The target is a MoaD/ThiS family protein from a Desulfurococcaceae archaeon. The site of interest is a largely helical surface, bordered by strands and loops, where hydrophobic and charged side chains lie side by side.

Target sequence: MVKVRVTYIGSLADVLGLHTEVIEISSDNAVITVGELIKFLCLTRPSFKTFMGSVPLLHVFIDDKEASASDTLKEGDKVTLMPPLYEGG

The binder is a nanobody (VHH) of 122 residues, which starts as: QVQLVESGGGLVQAGGSLRLSCAASGRTDIIDAMGWFRQAPGKERDIVAAIFVSSGPTYYADSVKGRFTISRDNAKNTVYLQMNSLKPEDTAVYYCNALIPGSGKFQFENSWGQGTQVTVSS

A model of the two together, with the target as the first chain:
């Protein structure tokens, strides 16, 4: 069992209707990666999947350090998901 | 490019059990995850359970934890949902879903089955 706290930034929080939640994934000996967490959210949160189709990328942070899809998550990690902010130019 | 066919739905009394099956065909090699959703009349389609195809992690909605079990037979590209201790509020159309890669990084598409009715009488 891997429990991680996910925090949603900006318009992503608005679309989902919540700013943070604890995600539980049953994994006895397997390591869950950032990429797998994102796939899980796309499958289980329809608004998240729809939002991800509308943006070119997503910034992911583990405990305030930016992470890549291959980075691993462990029990109790705090993950922040930040969509790109569009500014003119 | 991925087709999903559900089976195993039906009418059962409260406290009973049913096992749903979802057989995948087509480009099954690109399936990242599979799951079960349900939609009761007048309600939105909600996640029930999900499983990652390669690594095996699973997820359950709070309302079904301890009662439902998702499993996969990789050789047959088939996902099962064992539903125990069924309650009238479990009555819904159950849909199989497969998550496949989309066109961009962290973008995905869903493939849906046609659904199978589960009715739990009191």
């Amino acid at each position: 069992m891997v429990k991680v706290r996910v925090t949603y930034i900006g318009s992503l929080a608005d679309v989902l209707g919540l700013h943070t939640e604890v995600i539980e994934i049953s994994s006895d000996n397997a390591v869950i990666t950032v990429g797998e967490l994102i796939k899980f959210l796309c499958l289980t949160r329809p608004s998240f999947k729809t939002f991800m189709g509308s943006v070119p990328l997503l910034h992911v942070f583990i405990d305030d350090k930016e992470a890549s899809a291959s980075d691993t998550l462990k029990e109790g990690d705090k993950v922040t998901l930040m969509p790109p902010l569009y500014e003119g130019g | 490019q991925v087709q999903l066919v559900e089976s195993g739905g039906g009418l059962v009394q409260a406290g009973g059990s049913l096992r749903l099956s979802c057989a995948a065909s087509g480009r099954t090699d690109i399936i990242d995850a599979m799951g079960w959703f349900r939609q009761a009349p007048g309600k939105e389609r909600d996640i029930v359970a999900a499983i990652f195809v390669s690594s095996g992690p699973t997820y359950y909605a709070d309302s079904v934890k301890g009662r439902f079990t998702i499993s996969r037979d990789n050789a047959k590209n088939t996902v099962y949902l064992q539903m125990n201790s069924l309650k009238p509020e479990d009555t819904a159309v159950y849909y199989c879903n497969a998550l496949i890669p989309g066109s961009g990084k962290f973008q995905f598409e869903n493939s849906w089955g046609q659904g199978t009715q589960v009715t739990v009488s009191s």

Residues are numbered sequentially along each chain, not by an antibody scheme. Target residues are always called such, and all others belong to the binder. Every structure and outcome here is computed rather than measured, so real binding may differ. Each trial is compared with the reference, the best design up to that point. At first this is the starting nanobody, which the calculation cannot place on the target with confidence.

## Trial 1: A33E

What happens when A33E puts an acidic side chain in place of a small alanine in CDR1?

Result: The substitution is disfavored by the calculation. Neither version has a reliable position on the target, so contacts cannot explain the difference. The starting design remains the reference.

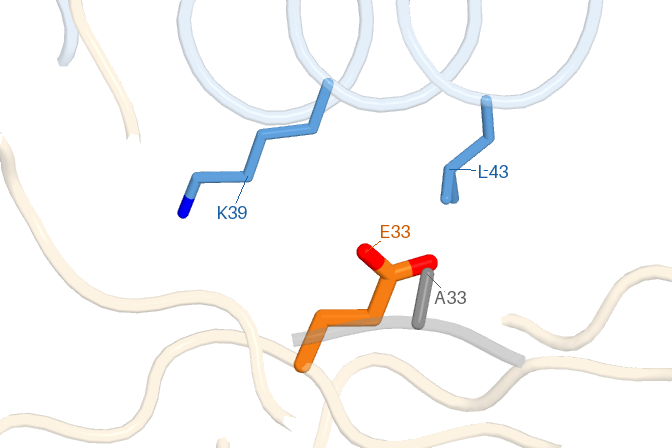
A33E is shown with target K39 and L43, with the old side chain in gray, the new one in orange and target residues in blue. Dashes in these pictures mark polar contacts in a single prediction; some don't hold up in repeat predictions, and the text doesn't count them.

## Trial 2: P57Q

How does the design fare when P57Q trades a rigid CDR2 proline for a flexible, polar glutamine?

Result: The calculation disfavors it, and P57 stays. Removing a proline generally loosens a loop, but with the placement uncertain both before and after, no particular interaction can be blamed.

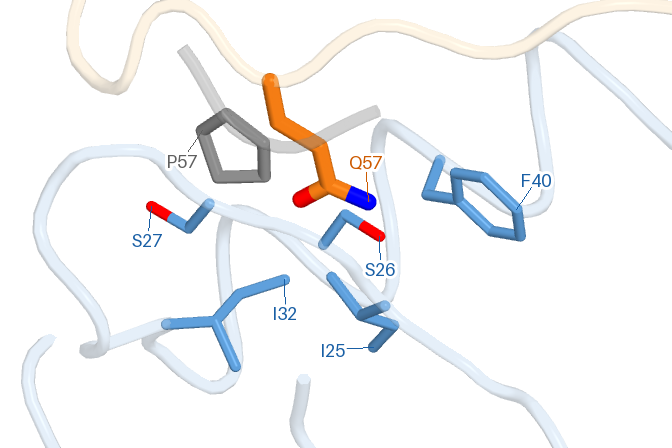
P57Q is shown with target I25, S26, S27, I32 and F40.

## Trial 3: F52Y and F108I

What follows when F52Y adds a hydroxyl to a CDR2 ring and F108I replaces a CDR3 ring with a branched side chain?

Result: The pair is disfavored and is not carried forward. The nanobody still has no dependable placement, and the effects of the two substitutions cannot be separated.

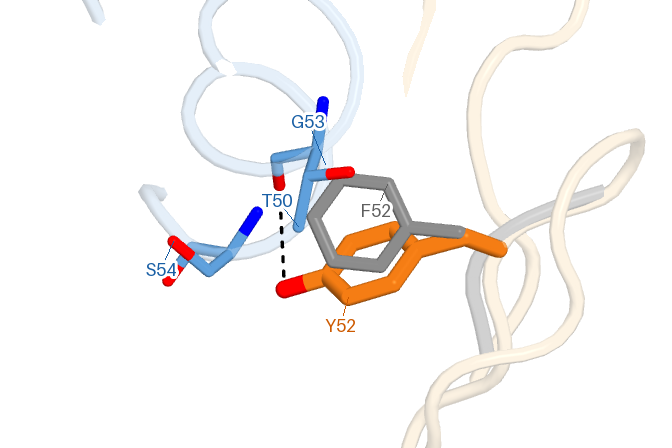
F52Y is shown with target T50, G53 and S54, with the old binder laid onto the new pose.

## Trial 4: M34V

What does M34V do by replacing a long, flexible CDR1 methionine with a short, branched valine?

Result: M34V is favored by the calculation, and this design becomes the reference. The nanobody now takes up a defined position on the target, although V34 itself only grazes target L43. So faint a contact suggests an indirect effect. This position usually faces into the nanobody's core, where valine may help set the shape of CDR1.

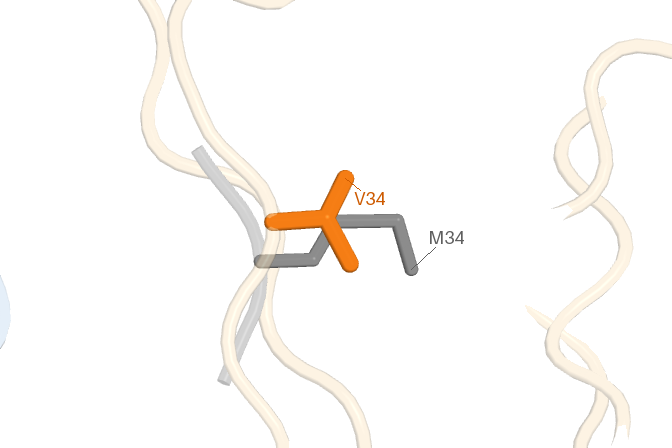
M34V is shown with no target residue close enough to be drawn.

## Trial 5: P57E and F106I

How does the calculation respond to P57E, which brings a charge into CDR2, together with F106I, which removes a ring from CDR3?

Result: It strongly disfavors the pair, and the reference stands. In the reference, P57 rests against target S27 and I32, while F106 lies against target I38 and A69. The variant can no longer be placed reliably. A charge beside target I32 or a smaller side chain beside target I38 could each weaken hydrophobic packing, but this trial does not distinguish them.

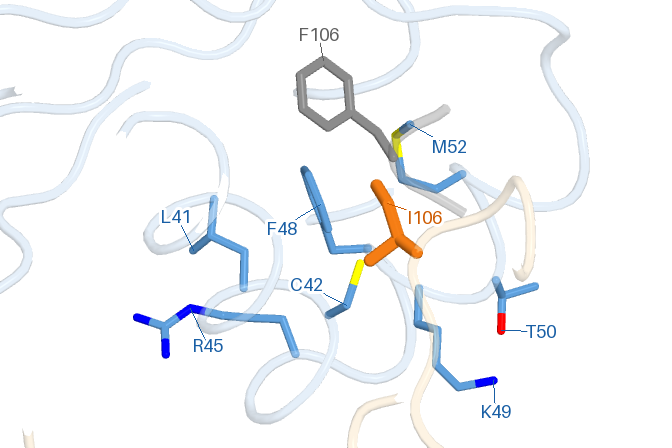
F106I is shown with target residues including C42, F48, K49 and M52, with the variant laid onto the earlier design's pose.

## Trial 6: V34A

What if V34A shortens the same CDR1 side chain that was once methionine to a single methyl group?

Result: Alanine is disfavored, so V34 is kept. Both residues make only marginal contact with target L43, which leaves the difference unexplained at the interface. Since valine does better than both the longer methionine and the smaller alanine, an intermediate size or a branched shape may best support the loop.

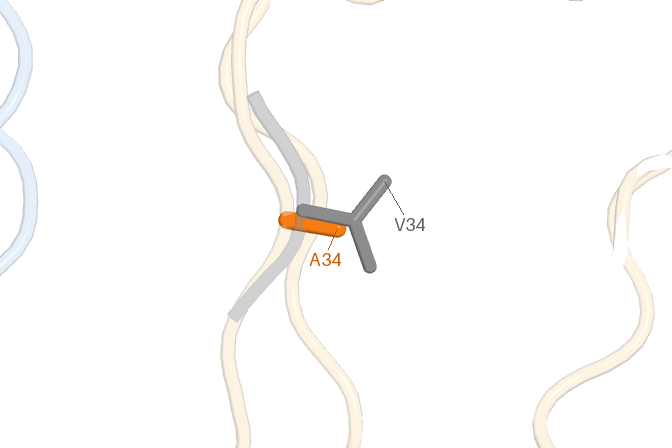
V34A is shown with no target residue near enough to appear.

## Trial 7: D32Q and F106G

What comes of neutralizing a CDR1 acid with D32Q while removing a CDR3 side chain with F106G?

Result: The combination is strongly disfavored and is dropped. In the reference, D32 lies against target K39 and forms a salt bridge with it, and F106 covers target I38 and A69. The variant has no well-defined binding position. Glutamine cannot supply the charge and glycine cannot supply the hydrophobic surface, so either loss, or both, could be responsible.

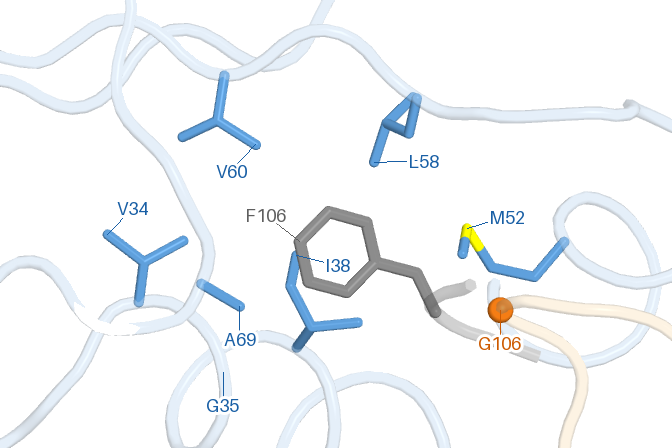
F106G is shown with target residues including I38, M52, L58, V60 and A69.

## Trial 8: F52I and T58H

How does CDR2 take to F52I, which swaps a ring for a branched aliphatic side chain, alongside T58H, which introduces an imidazole?

Result: The calculation strongly favors the pair, and both substitutions enter the reference. I52 meets target E36, K39 and F40, just as F52 does. H58 keeps the backbone-to-backbone hydrogen bond with target S26 and also leans against that residue.

Nearby, A50 and P57 gain contact with target F40, and Y59 with target T44. A smaller residue at position 52 may let CDR2 settle closer to the target helix, though this trial alone cannot assign the credit.

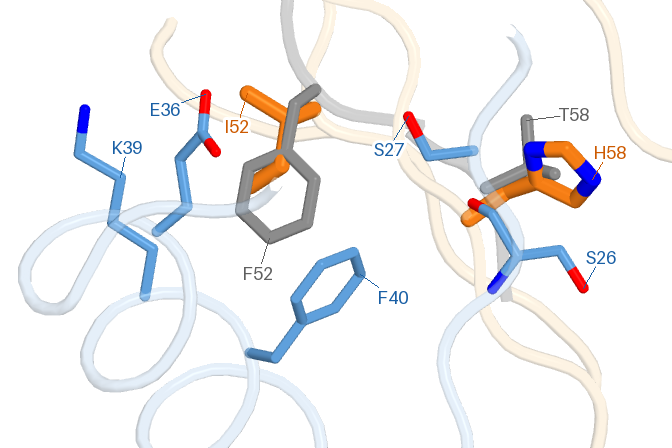
F52I and T58H are shown with target S26, S27, E36, K39 and F40.

## Trial 9: F108G

What is the effect of F108G, which strips an aromatic side chain from CDR3?

Result: It is strongly disfavored by the calculation, and F108 stays. The ring lies against target K39 and C42, whereas glycine gives up this packing and makes a backbone hydrogen bond to target K49. Elsewhere, L99 loses contact with target L43, F106 parts from target A69, and Q107 loses its hydrogen bond to the backbone of target M52. The ring therefore seems both to cover the helix and to position the rest of CDR3, and the new hydrogen bond does not make up for it.

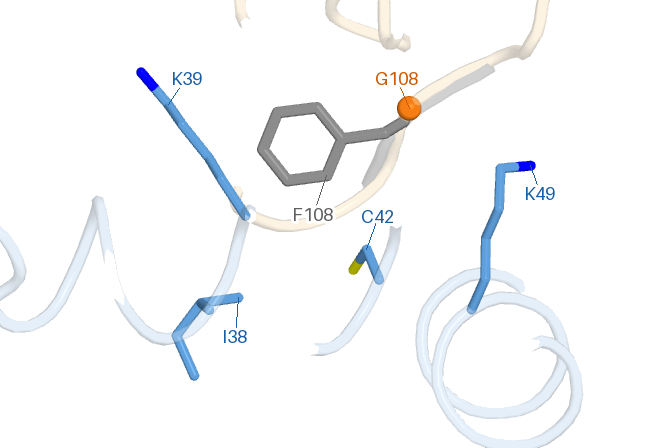
F108G is shown with target I38, K39, C42 and K49.

## Trial 10: I52T and F106L

What happens with a smaller, polar residue in CDR2, I52T, and an aliphatic one in CDR3, F106L?

Result: Together they are strongly disfavored, leaving the reference unchanged. There, I52 contacts target E36, K39 and F40, and F106 sits in a hydrophobic patch formed by target I38, L58 and A69. The variant's placement becomes uncertain. Threonine may be too polar beside target F40, and leucine may fill the patch less well than a ring, but neither is tested alone.

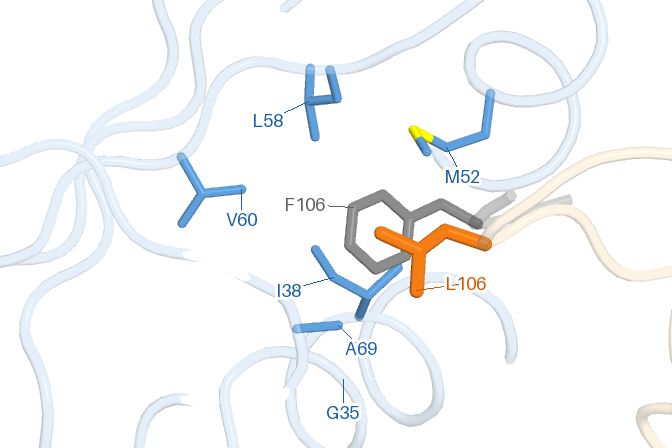
F106L is shown with target G35, I38, M52, L58, V60 and A69.

## Trial 11: I52F and F106G

How does the design fare when I52F restores the CDR2 phenylalanine and F106G takes one out of CDR3?

Result: The calculation strongly disfavors this variant, and neither substitution is kept. With no trustworthy placement, the contacts of position 52 with the target helix and of position 106 with target I38, L58 and A69 can no longer be traced. An earlier reference holds a defined position with F52, which casts suspicion on F106G for that loss, although both may contribute to the outcome.

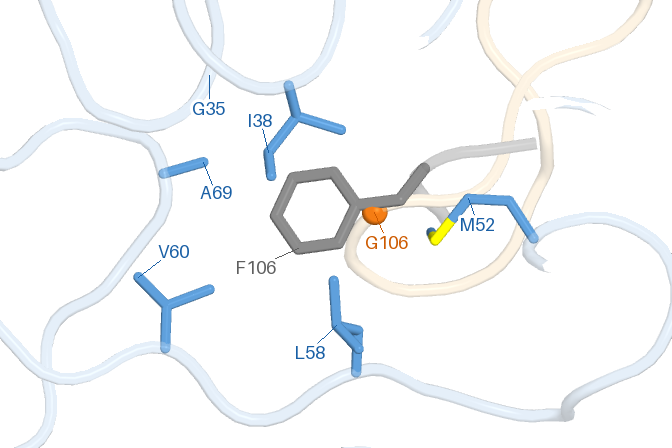
F106G is shown among target G35, I38, M52, L58, V60 and A69.

## Trial 12: H58T

What does H58T do by returning this CDR2 position to threonine while I52 stays in place?

Result: The reversal is favored and gives the new reference. T58 gives up the histidine's packing against target S26 but keeps the hydrogen bond between their backbones, which needs no particular side chain. In CDR3, F106 gains contact with target V60.

This design differs from that of trial 4 only by F52I. The large gain in trial 8 can thus be credited to the isoleucine, with the histidine a drawback despite its extra contact.

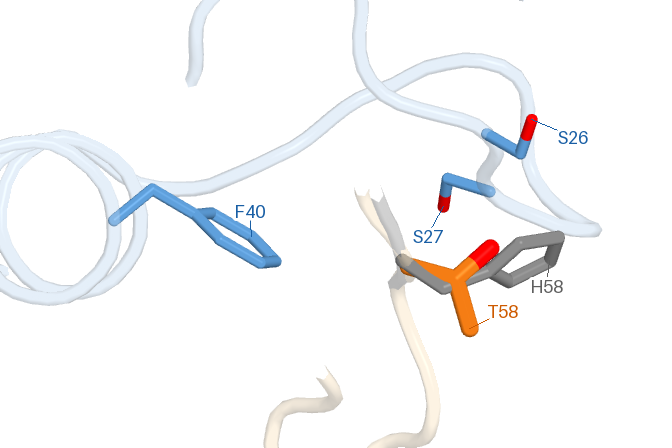
H58T is shown with target S26, S27 and F40.

## Trial 13: N97Q

What changes when N97Q lengthens an amide side chain at the base of CDR3?

Result: The calculation is essentially indifferent, and the reference keeps N97. Either amide only brushes target L43, which fits a position at the margin of the interface. N110 loses its hydrogen bond to target K49 with little apparent cost.

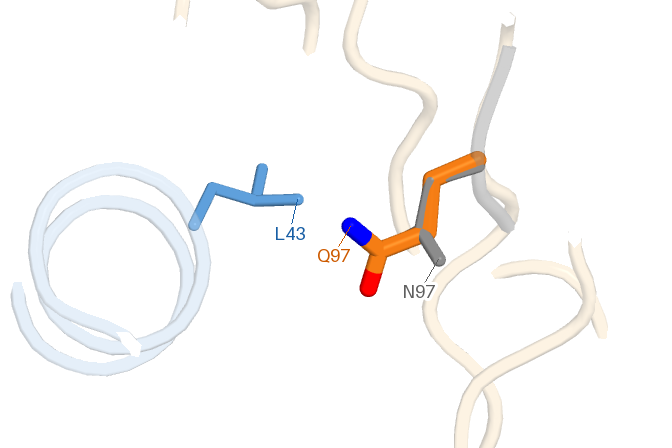
N97Q is shown with target L43.

## Trial 14: L99F

How does the interface respond to L99F, which puts an aromatic ring in place of a CDR3 leucine?

Result: Phenylalanine is strongly disfavored, so L99 remains. Leucine fits against target K39, C42 and L43. The ring keeps target C42 and L43 but exchanges target K39 for K49. F106 gains target M52 and loses target V60, F108 gains a backbone hydrogen bond to target K49, and P57 comes away from target S27. Changes reaching as far as CDR2 suggest that the added bulk shifts the nanobody out of a better fit.

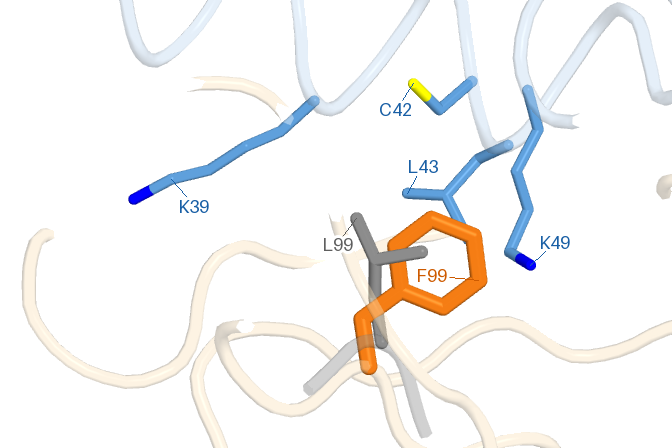
L99F is shown with target K39, C42, L43 and K49.

## Trial 15: I51L and I52V

What do two conservative CDR2 substitutions bring, with I51L moving a branch point and I52V removing one carbon?

Result: The pair is strongly disfavored by the calculation, and both isoleucines stay. Position 51 hardly reaches target F40 with either residue. V52 retains target E36 and F40 but loses target K39. Although N97 gains contact with target L43, P57 loses target S27, Y59 loses target I23 and F106 loses target V60. Valine may be too short for this part of the helix, or leucine may reshape the loop from within.

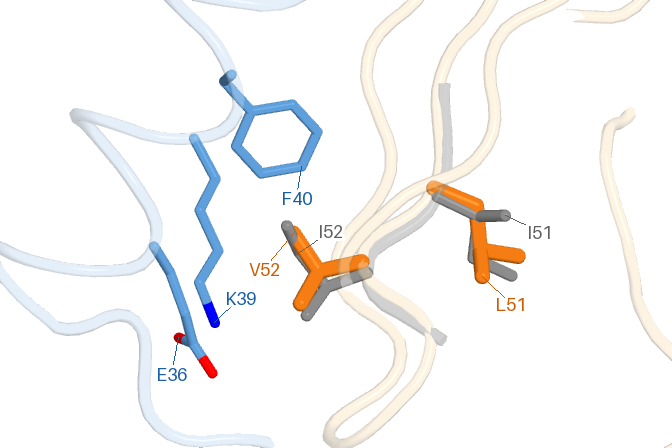
I51L and I52V are shown with target E36, K39 and F40.

## Trial 16: I52F and F108Y

What follows when I52F enlarges the CDR2 side chain and F108Y adds a hydroxyl to a CDR3 ring?

Result: The calculation strongly disfavors the combination, and the reference holds. F52 keeps the isoleucine's contacts and adds target I25, while Y108 meets target K39 and C42 as phenylalanine does. However, A50 and P57 lose target F40, and Y59 loses target I23. This undoes part of the packing gained in trial 8 and supports the idea that a ring at position 52 holds its neighbors off the target. The tyrosine's own effect is unresolved.

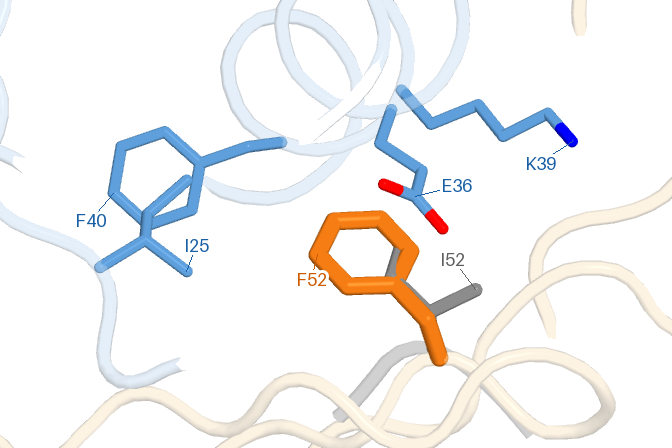
I52F is shown with target I25, E36, K39 and F40.

## The final design

The best design is the reference from trial 12, which carries M34V and F52I. It is strongly favored over the start, and its interface is predicted with confidence.

Final sequence: QVQLVESGGGLVQAGGSLRLSCAASGRTDIIDAVGWFRQAPGKERDIVAAIIVSSGPTYYADSVKGRFTISRDNAKNTVYLQMNSLKPEDTAVYYCNALIPGSGKFQFENSWGQGTQVTVSS

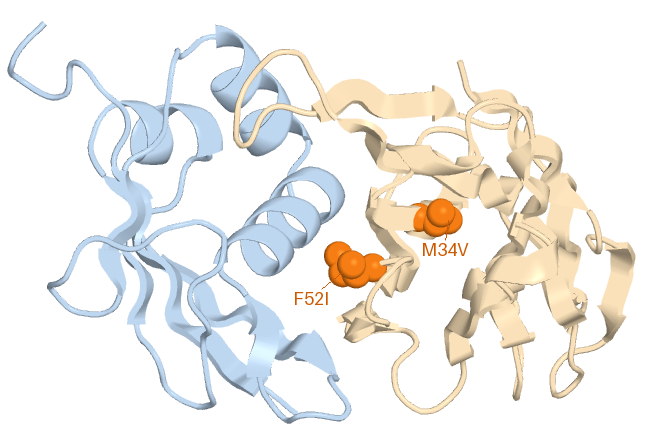
The whole final complex is shown with the target in pale blue, the binder in pale orange and the side chains that differ from the start as orange spheres.

## What does this target want from a binder?

The predictions favor closely fitted hydrophobic side chains along the target helix that bears K39, F40, C42 and L43. Isoleucine is preferred to phenylalanine at binder position 52, apparently because it lets A50 and P57 reach target F40. Leucine is preferred to phenylalanine at 99, and phenylalanine to glycine at 108. Behind the interface, valine is the best residue tried at 34.

F106 covers the patch of target I38, L58, V60 and A69. Every variant that replaces it loses its defined placement, so the ring appears worth keeping, though it is never changed alone. Framework residues F37 and I47 add packing against target L43.

Polar contacts surround this core in the model. D32 and K65 form salt bridges with target K39 and E24, respectively. Hydrogen bonds join S55 to target E36, N110 to target K49, Q107 to the backbone of target M52 and V55, and the backbone of T58 to that of target S26. Their individual worth is not established, although threonine is favored over histidine at 58.

The predictions argue against extra bulk at 52 or 99, against removing the CDR3 rings, and against assuming that a conservative substitution or an added contact will help. They favor side chains sized so that CDR2 and CDR3 can both lie close against the target.